Designing an antibody against bacteriophage HK97 gp10

The target was the bacteriophage HK97 tail component gp10.

Target sequence: MTDCAKVFETALAAGNAALEAAKPTPMTVVGGGERYFVSEGACGFAWVAFKGNTKFGRWAKKVGVARAAYPTGMQYWVSQGGQSVDRKEAFARAFAAVLNSNGIEAYANYRMD

Starting antibody Fv, with heavy (HC) and light (LC) chains each numbered sequentially: VH: EVKLHQSGAELVNPGASVKISCKAPGYDFTSDFIEWVKQRPGHGLEWIGEIDTENGDTNYNEKFKDKATFTADTSSNTAYMQLSSLTSDDSAVYYCAKGPYRYWGQGTTVTVSS VL: DIELTQSPSSMYASLGERVTITCKASQDVVNLFNWFQQKPGKSPKTLIYHANKLADGVPSRFSGSGSGQDYSLIISSLEFEDMGIYYCLQGFIEPLTFGGGTKLELK

Here is the predicted structure of the unmutated complex.
Amino acid sequence: MTDCAKVFETALAAGNAALEAAKPTPMTVVGGGERYFVSEGACGFAWVAFKGNTKFGRWAKKVGVARAAYPTGMQYWVSQGGQSVDRKEAFARAFAAVLNSNGIEAYANYRMD
Amino acid sequence: EVKLHQSGAELVNPGASVKISCKAPGYDFTSDFIEWVKQRPGHGLEWIGEIDTENGDTNYNEKFKDKATFTADTSSNTAYMQLSSLTSDDSAVYYCAKGPYRYWGQGTTVTVSS
Amino acid sequence: DIELTQSPSSMYASLGERVTITCKASQDVVNLFNWFQQKPGKSPKTLIYHANKLADGVPSRFSGSGSGQDYSLIISSLEFEDMGIYYCLQGFIEPLTFGGGTKLELK
């Protein structure tokens, strides 16, 4: 259990570093007859998926850092990065890379809003 | 509502063992861990450890690894903690808890006679 | 082990007063933090789990806040039934650890 907490902390640190280093693709939004430049790019969501029946998966569920996915598995939802999908994806990719480097099969996912 | 029912108070001799039970509703028994906690006046609350009721995996606080043994019986929806080689320092109220400490048992008082 | 420093150790407050109890962890516990109340002769009753989530059946005057190392339990308007001892708990790193408690008494 202590090993799972240390892996999670390392993954958070890597995710935050990638989020801060990310360079979102800028966009222009038209609303109310005006044009707005959005330097942070498109809005969206990102998450990291991993199996629930592993040591890490059971730990993550027990302590409450991840939510159950339908039909199976666990998801860590990226709350960092405001609404920027590009920043959230960068977080998720770095987070998942740390999990994979520790033998925890994990996949970064994102969806534009 | 989750309700945890613990076995009754125990008065035991030094050196003996005691086994405390904690019964949970059957619909909820394997859904998460059962936690065990010791409370003594002046010593606050201490985490003894936990058992995963789904697969029997245990984690012990190092302080209690030679004192406590956890088991679970899914057929009776009951978790157990056995305390061995009892001394006066083991006199305390022992609690079980579930749903990462959202639900607590009523407590079991263990008194080790002199 | 993660040390939890709970403050104050005891306090007096008046009915209707806003009460804040704090707990500081010796390191980041990523909001895996619970608050519970214990009345004399009774088992603990969980008020807040995961830093800010209200447990079932707990009055809405109770709330939790904080992140990282610093967490607070807030009673927005103290009622007579809120007397008792309040404890914090971190659930992130084994061994799980508890604060020393705060005895809350009415003036």
């Amino acid at each position: 259990m202590t090993d799972c907490a240390k892996v999670f902390e390392t993954a958070l640190a890597a995710g935050n570093a990638a989020l801060e280093a990310a360079k979102p693709t800028p966009m222009t939004v038209v609303g109310g007859g005006e044009r707005y430049f959005v330097s942070e790019g498109a809005c969206g969501f990102a998450w990291v998926a991993f199996k629930g029946n592993t040591k890490f998966g059971r730990w993550a569920k027990k302590v409450g850092v991840a939510r159950a996915a339908y039909p199976t598995g666990m998801q860590y939802w990226v709350s960092q990065g405001g609404q920027s999908v590009d920043r959230k994806e960068a977080f998720a990719r770095a987070f998942a890379a740390v999990l994979n480097s520790n033998g925890i099969e994990a996949y970064a996912n994102y969806r534009m809003d | 509502e989750v309700k945890l029912h613990q076995s009754g108070a125990e008065l035991v001799n030094p050196g003996a063992s005691v086994k405390i039970s904690c019964k949970a509703p059957g619909y909820d028994f394997t859904s998460d861990f059962i936690e065990w906690v010791k409370q003594r006046p002046g010593h606050g609350l201490e985490w003894i450890g936990e058992i995963d009721t789904e697969n029997g995996d245990t984690n012990y606080n190092e302080k209690f690894k030679d004192k406590a043994t956890f088991t679970a019986d899914t057929s009776s929806n009951t978790a157990y903690m056995q305390l061995s080689s009892l001394t006066s320092d083991d006199s305390a109220v022992y609690y079980c808890a579930k749903g990462p400490y959202r639900y607590w048992g009523q407590g079991t008082t263990v008194t080790v006679s002199s | 082990d993660i040390e939890l420093t709970q403050s104050p150790s005891s306090m007096y407050a008046s009915l209707g007063e806003r009460v804040t109890i704090t707990c500081k962890a010796s390191q980041d516990v990523v909001n895996l933090f619970n608050w519970f109340q214990q009345k004399p002769g009774k088992s603990p009753k969980t008020l807040i789990y995961h830093a800010n989530k209200l447990a079932d059946g707990v009055p809405s005057r109770f709330s939790g806040s904080g992140s990282g190392q610093d967490y607070s339990l807030i009673i927005s308007s103290l009622e007579f039934e809120d007397m008792g001892i309040y404890y914090c708990l971190q659930g992130f790193i084994e061994p799980l650890t508890f604060g020393g408690g705060t005895k809350l008494e009415l003036k």

All structures and changes in binding described here were predicted by computation, and none was observed experimentally.

The first round, HC D52N + LC I93N, ranked lower than the starting design, which remained the running best. HC D52 had formed a salt bridge with target R58, whereas LC I93 only grazed target A5. The variant could not be placed reliably on the target. Losing the negative charge beside an arginine was a plausible cause, although the swaps were not tested apart.

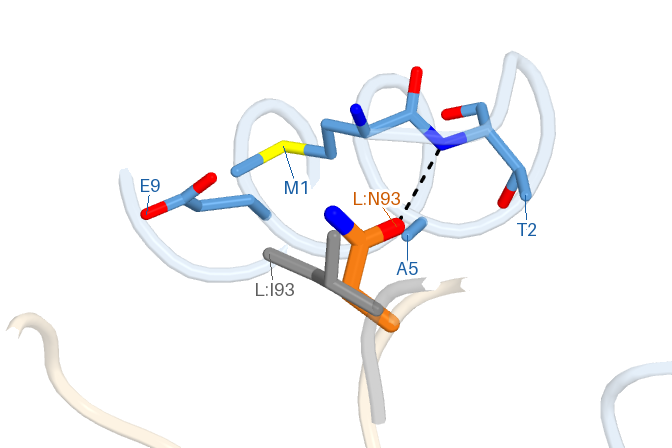
LC I93N near target M1, T2, A5 and E9, with the old side chain gray, the new one orange and target residues blue. Only one of the repeated predictions is pictured each time, with dashes for its possible hydrogen bonds; some don't hold up in repeat predictions, and the text doesn't count them.

With HC E50Q + LC H50Y, predicted binding was weaker, and the pair was dropped. HC E50 had lain against target K62 and paired with its charge, while LC H50 had hydrogen-bonded to the backbone of target V63 and touched G64. No dependable structure emerged. Glutamine cannot form a salt bridge, and the longer tyrosine may have been unable to reproduce the hydrogen bond.

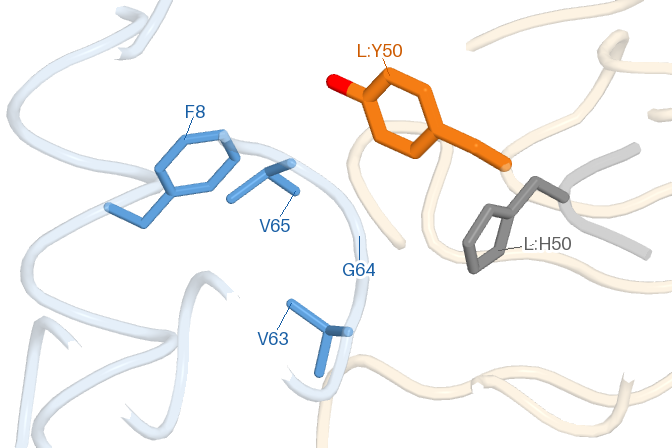
LC H50Y with target F8, V63, G64 and V65.

HC F33Y + LC E94L left the ranking about the same and was not adopted. Tyrosine rested against target K62 as phenylalanine had. LC L94 kept the contact with target M1 but gave up the salt bridge to K62. That bridge therefore seemed dispensable, unless the tyrosine made up for its loss.

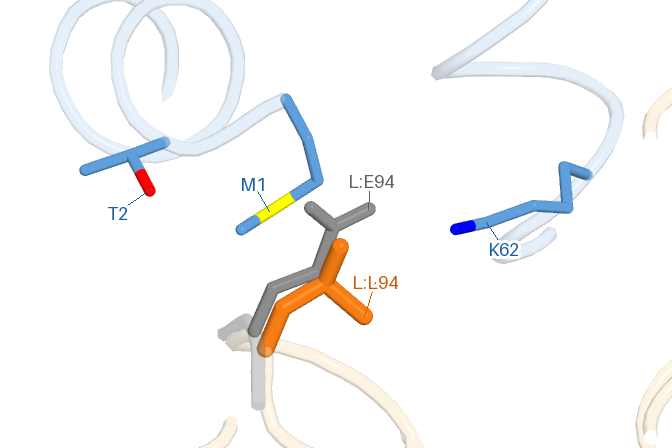
LC E94L with target M1, T2 and K62.

HC F29I + LC V30L ranked higher and became the running best. HC position 29 made no lasting target contact in either form. LC V30 had scarcely reached target L12, but leucine, longer by one carbon, packed against both F8 and L12. Better coverage of this hydrophobic helix surface probably helped. Elsewhere, HC D52 and HC E54 settled against target R58, and E54 gained a salt bridge to it as HC D57 lost its own.

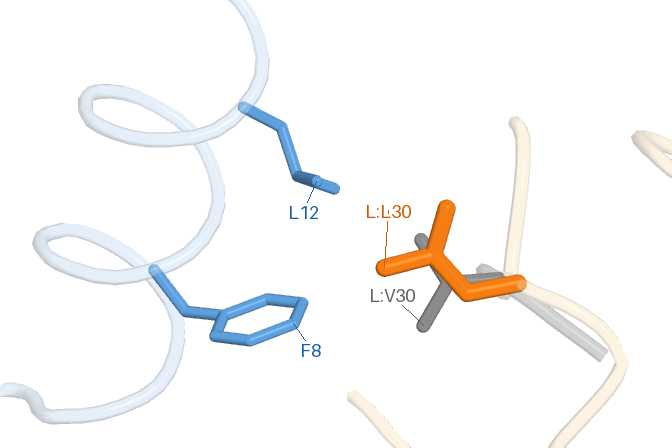
LC V30L with target F8 and L12.

Predicted binding was far weaker after HC F33D + HC D57T, so neither swap was kept. The HC F33 ring had been lying against target R58 and K62, while HC D57 only brushed K55. The variant had no trustworthy pose. Arginine and lysine carry their charges on long hydrocarbon stems, and a small aspartate, despite its complementary charge, probably could not cover those stems as a ring did.

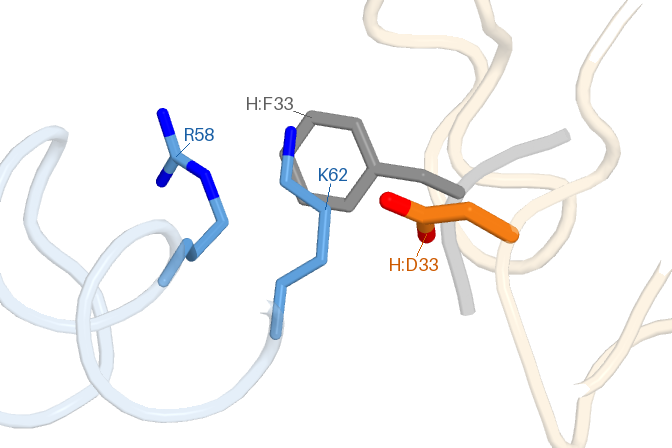
HC F33D with target R58 and K62.

The next round, HC T30I + HC E50K, ranked far lower than the running best. HC T30 had made only glancing contact with target R58, but HC E50 had been a salt-bridge partner of K62. Placing a lysine there presumably turned attraction into repulsion, though the modelled complex was too uncertain to show it.

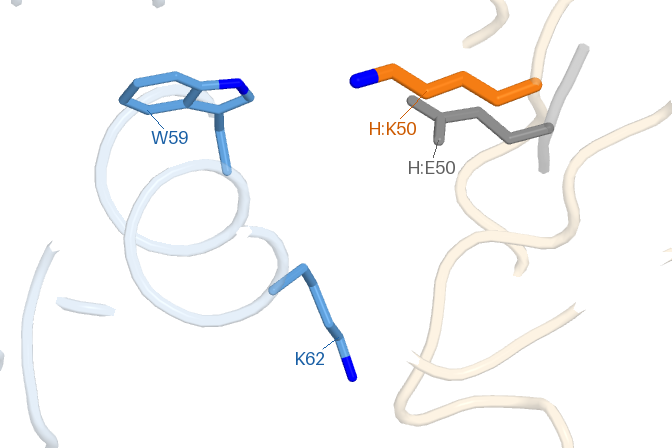
HC E50K with target W59 and K62.

HC S31D + HC G99P + LC G91A gave stronger predicted binding, and all three swaps were carried forward. Neither HC position had engaged the target steadily before. Now HC D31 formed salt bridges with target R58 and K61, and HC P99 pressed against K62. LC position 91 stayed at the fringe of target V63.

The added acid suited this basic stretch of helix, and proline may have stiffened its loop as well as supplying a nonpolar surface, but no single swap could be credited. Other contacts shifted too: LC H50 gained packing against target G64, while HC D52 lost its packing on R58, LC F92 its contact with F8, and LC Q27 a hydrogen bond to E9.

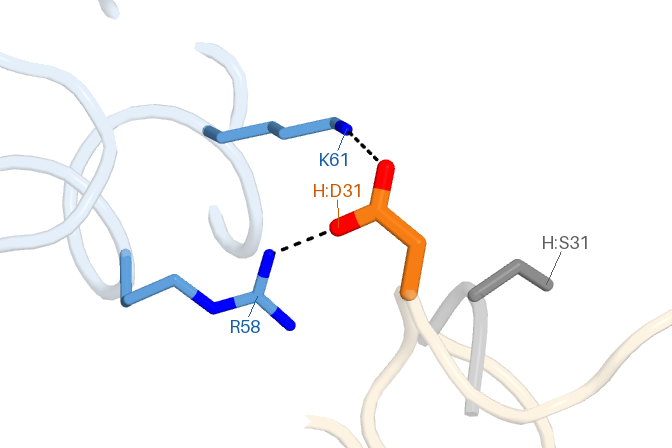
HC S31D with target R58 and K61.

HC F33V + LC F92G ranked far lower and was set aside. HC F33 had spanned target M1, R58 and K62, and LC F92 had covered target A5, E9 and W59. Valine offers much less surface than phenylalanine and glycine has no side chain, so lost packing was the likely cause, although the new contacts could not be established.

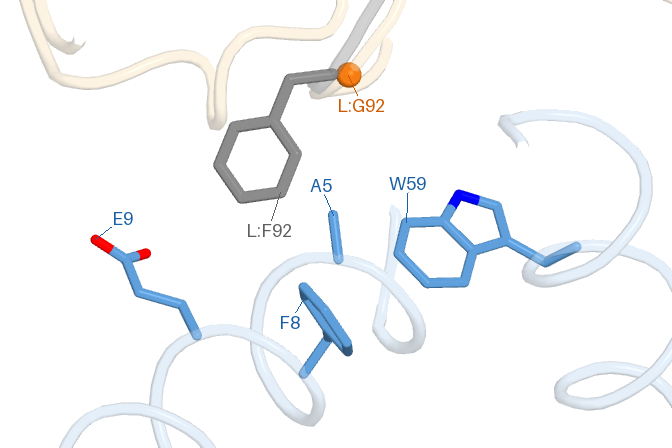
LC F92G with target A5, F8, E9 and W59.

For HC D31N + HC F33I, predicted binding was much weaker than for the running best. HC N31 made a backbone hydrogen bond with target K61 in place of the salt bridges to R58 and K61. HC I33 still met target K62 but no longer reached M1 or R58. Packing also lapsed between HC E54 and target R58 and between LC F92 and target E9, while LC L30 moved from target L12 to E9. The result suggested that a neutral amide and a branched hydrophobe could not together stand in for an acid and a ring.

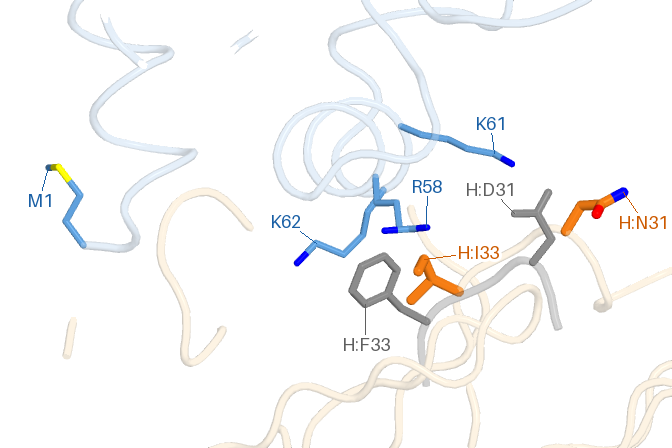
HC D31N + HC F33I with target M1, R58, K61 and K62.

A lower ranking followed HC E54G + LC F92L + LC I93L, leaving the running best unchanged. Glycine at HC position 54 gave up both packing and charge pairing with target R58. LC L92 held on to target A5 but lost E9 and W59, although LC L30 picked up contact with E9. LC L93, like the isoleucine before it, merely skimmed target A5. The two shortened side chains seemed the likelier sources of the decline.

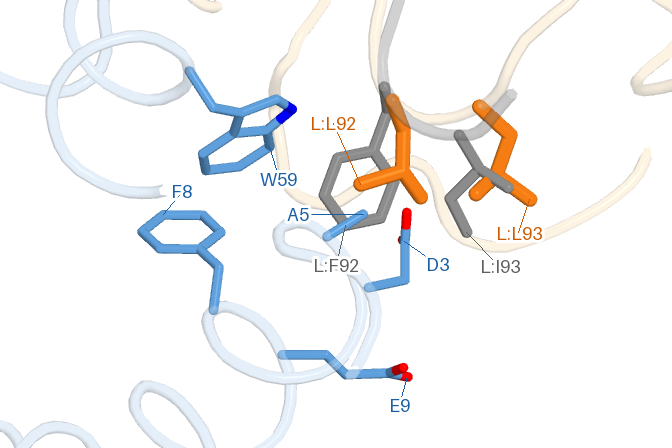
LC F92L + LC I93L with target D3, A5, F8, E9 and W59.

HC D31E + HC F33E made predicted binding far weaker and was discarded. No reliable placement was found. The first swap preserved the charge that had paired with target R58 and K61, though on a longer arm, while the second removed the ring that had touched M1, R58 and K62. As with aspartate earlier, an acid at HC position 33 appeared to be a poor substitute for aromatic packing.

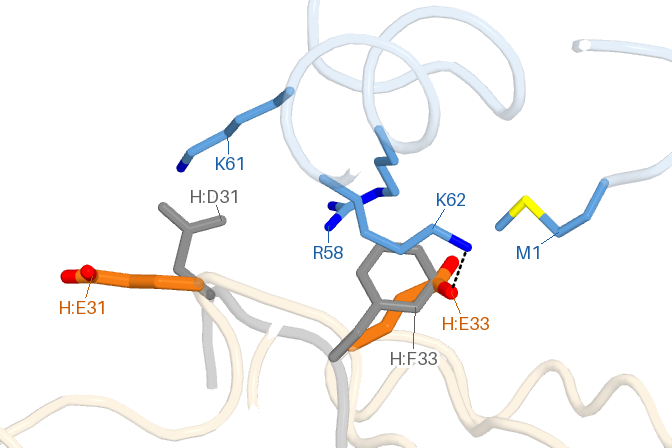
HC D31E + HC F33E with target M1, R58, K61 and K62.

HC Y101K + LC I93L ranked far higher and became the running best. Neither residue at HC position 101 touched the target consistently. LC L93 now packed against target K6, where isoleucine had only grazed A5. HC P100 came to rest on target V63 and G64, and LC L30 traded target L12 for E9, while LC L32 lost target V65 and LC F92 lost target W59.

The contacts did not fully explain so large a gain. Because the same LC swap had not reached target K6 in its earlier setting, HC K101 may have acted indirectly, perhaps by repositioning the neighbouring proline.

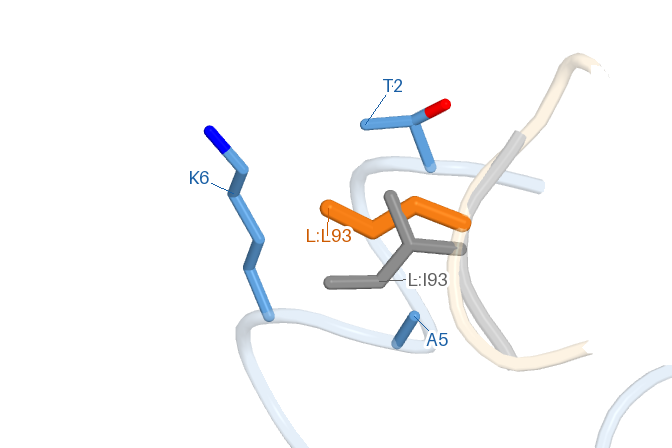
LC I93L with target T2, A5 and K6.

Against this design, HC E50Q + HC P99Y ranked far lower and was not retained. HC Q50 still lay against target K62, but a hydrogen bond replaced the salt bridge. HC Y99 also kept contact with K62, yet HC P100 lost target V63 and HC F33 lost target M1. Removing the charge, reshaping the loop or both could have accounted for the drop.

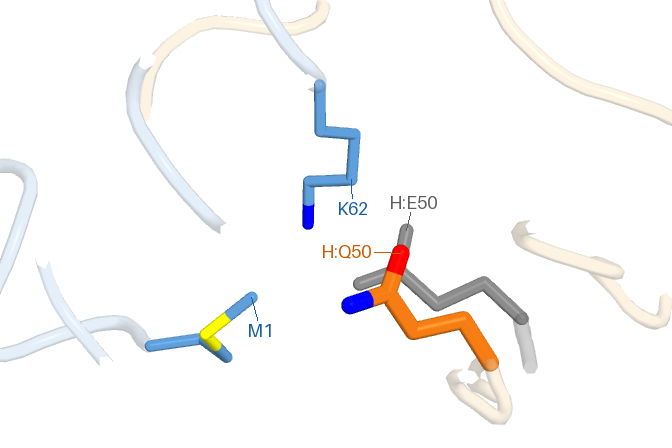
HC E50Q with target M1 and K62.

Predicted binding weakened with HC P99V + LC L32I, and the running best stood. Valine hardly reached target K62, against which proline had packed. LC I32 added target V65 to its contact with V63, and LC L30 regained target L12, but HC F33 parted from target M1 and LC L93 from target K6. The extra hydrophobic contacts apparently did not repay those losses.

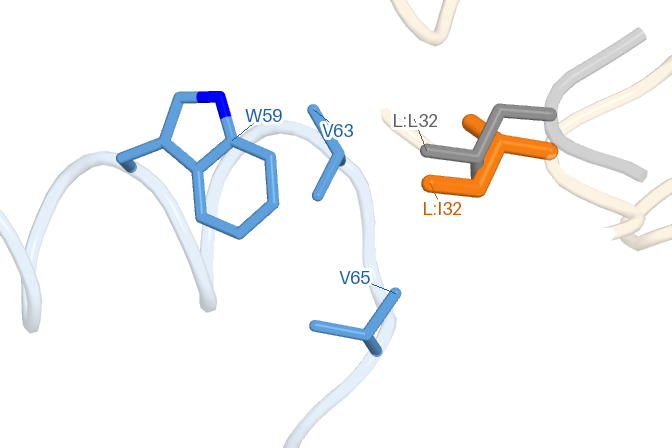
LC L32I with target W59, V63 and V65.

LC L30G + LC E94S ranked far lower and was rejected. LC L30 had packed against target F8 and E9, whereas glycine only brushed E9. Serine at LC position 94 lost both the packing on target M1 and the salt bridge to K62, leaving a faint touch on T2. Again HC F33 lost target M1 and LC L93 lost target K6. Since the earlier variant with LC L94 had tolerated losing that bridge, missing packing seemed the better explanation.

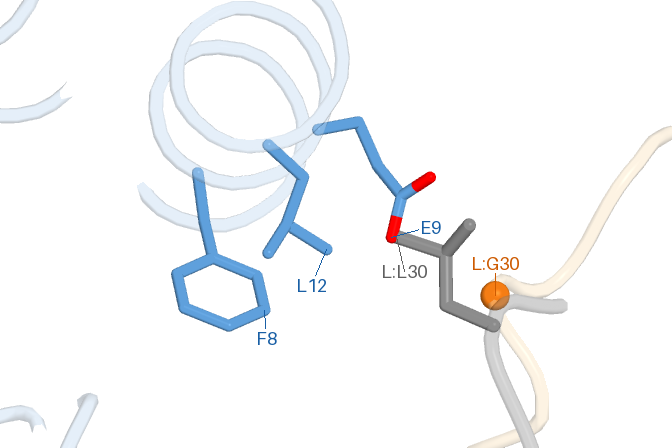
LC L30G with target F8, E9 and L12.

The best design overall came from round twelve and carried HC F29I + HC S31D + HC G99P + HC Y101K + LC V30L + LC G91A + LC I93L. It ranked far higher than the starting design, and its interface was predicted with confidence.

Final sequence: VH: EVKLHQSGAELVNPGASVKISCKAPGYDITDDFIEWVKQRPGHGLEWIGEIDTENGDTNYNEKFKDKATFTADTSSNTAYMQLSSLTSDDSAVYYCAKPPKRYWGQGTTVTVSS VL: DIELTQSPSSMYASLGERVTITCKASQDVLNLFNWFQQKPGKSPKTLIYHANKLADGVPSRFSGSGSGQDYSLIISSLEFEDMGIYYCLQAFLEPLTFGGGTKLELK

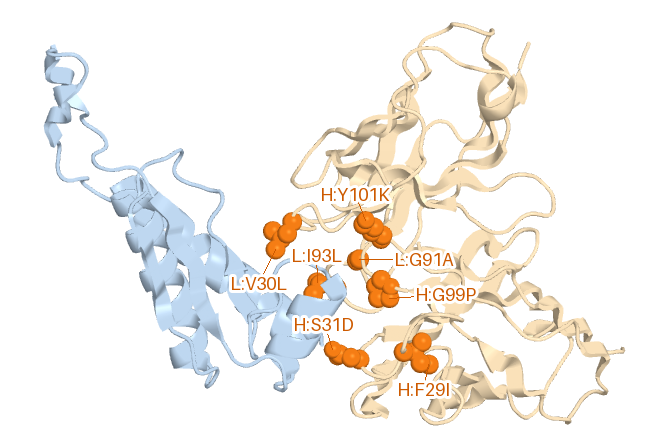
The whole final complex, with the target pale blue, the binder pale orange and side chains that differ from the start as orange spheres.

The predictions favored a binder that met the target's basic helix with both negative charge and nonpolar surface. In the best design, HC D31 and HC D52 paired with target R58, HC E50 and LC E94 with target K62, and HC D57 with target K55, while HC E54 lay along R58. Among these acids, the preferred packing came from an aromatic ring at HC position 33 and proline at HC position 99.

Across the rest of the site, the predictions favored substantial hydrophobic side chains: LC L30 on target F8 and E9, LC F92 on target A5 and E9, and LC L93 on target K6. LC position 94 seemed to need enough length to reach target M1 more than it needed charge. HC P100, LC L32 and the hydrogen-bonding LC H50 held the region around target V63, with HC K101 possibly helping indirectly.

The changes to avoid, by the same predictions, were neutralizing or reversing the HC acids facing target R58 and K62, replacing the rings of HC F33 or LC F92 with nonaromatic side chains, giving up HC P99 and trimming LC L30. Because every round combined swaps, each of these single-position preferences remained an inference.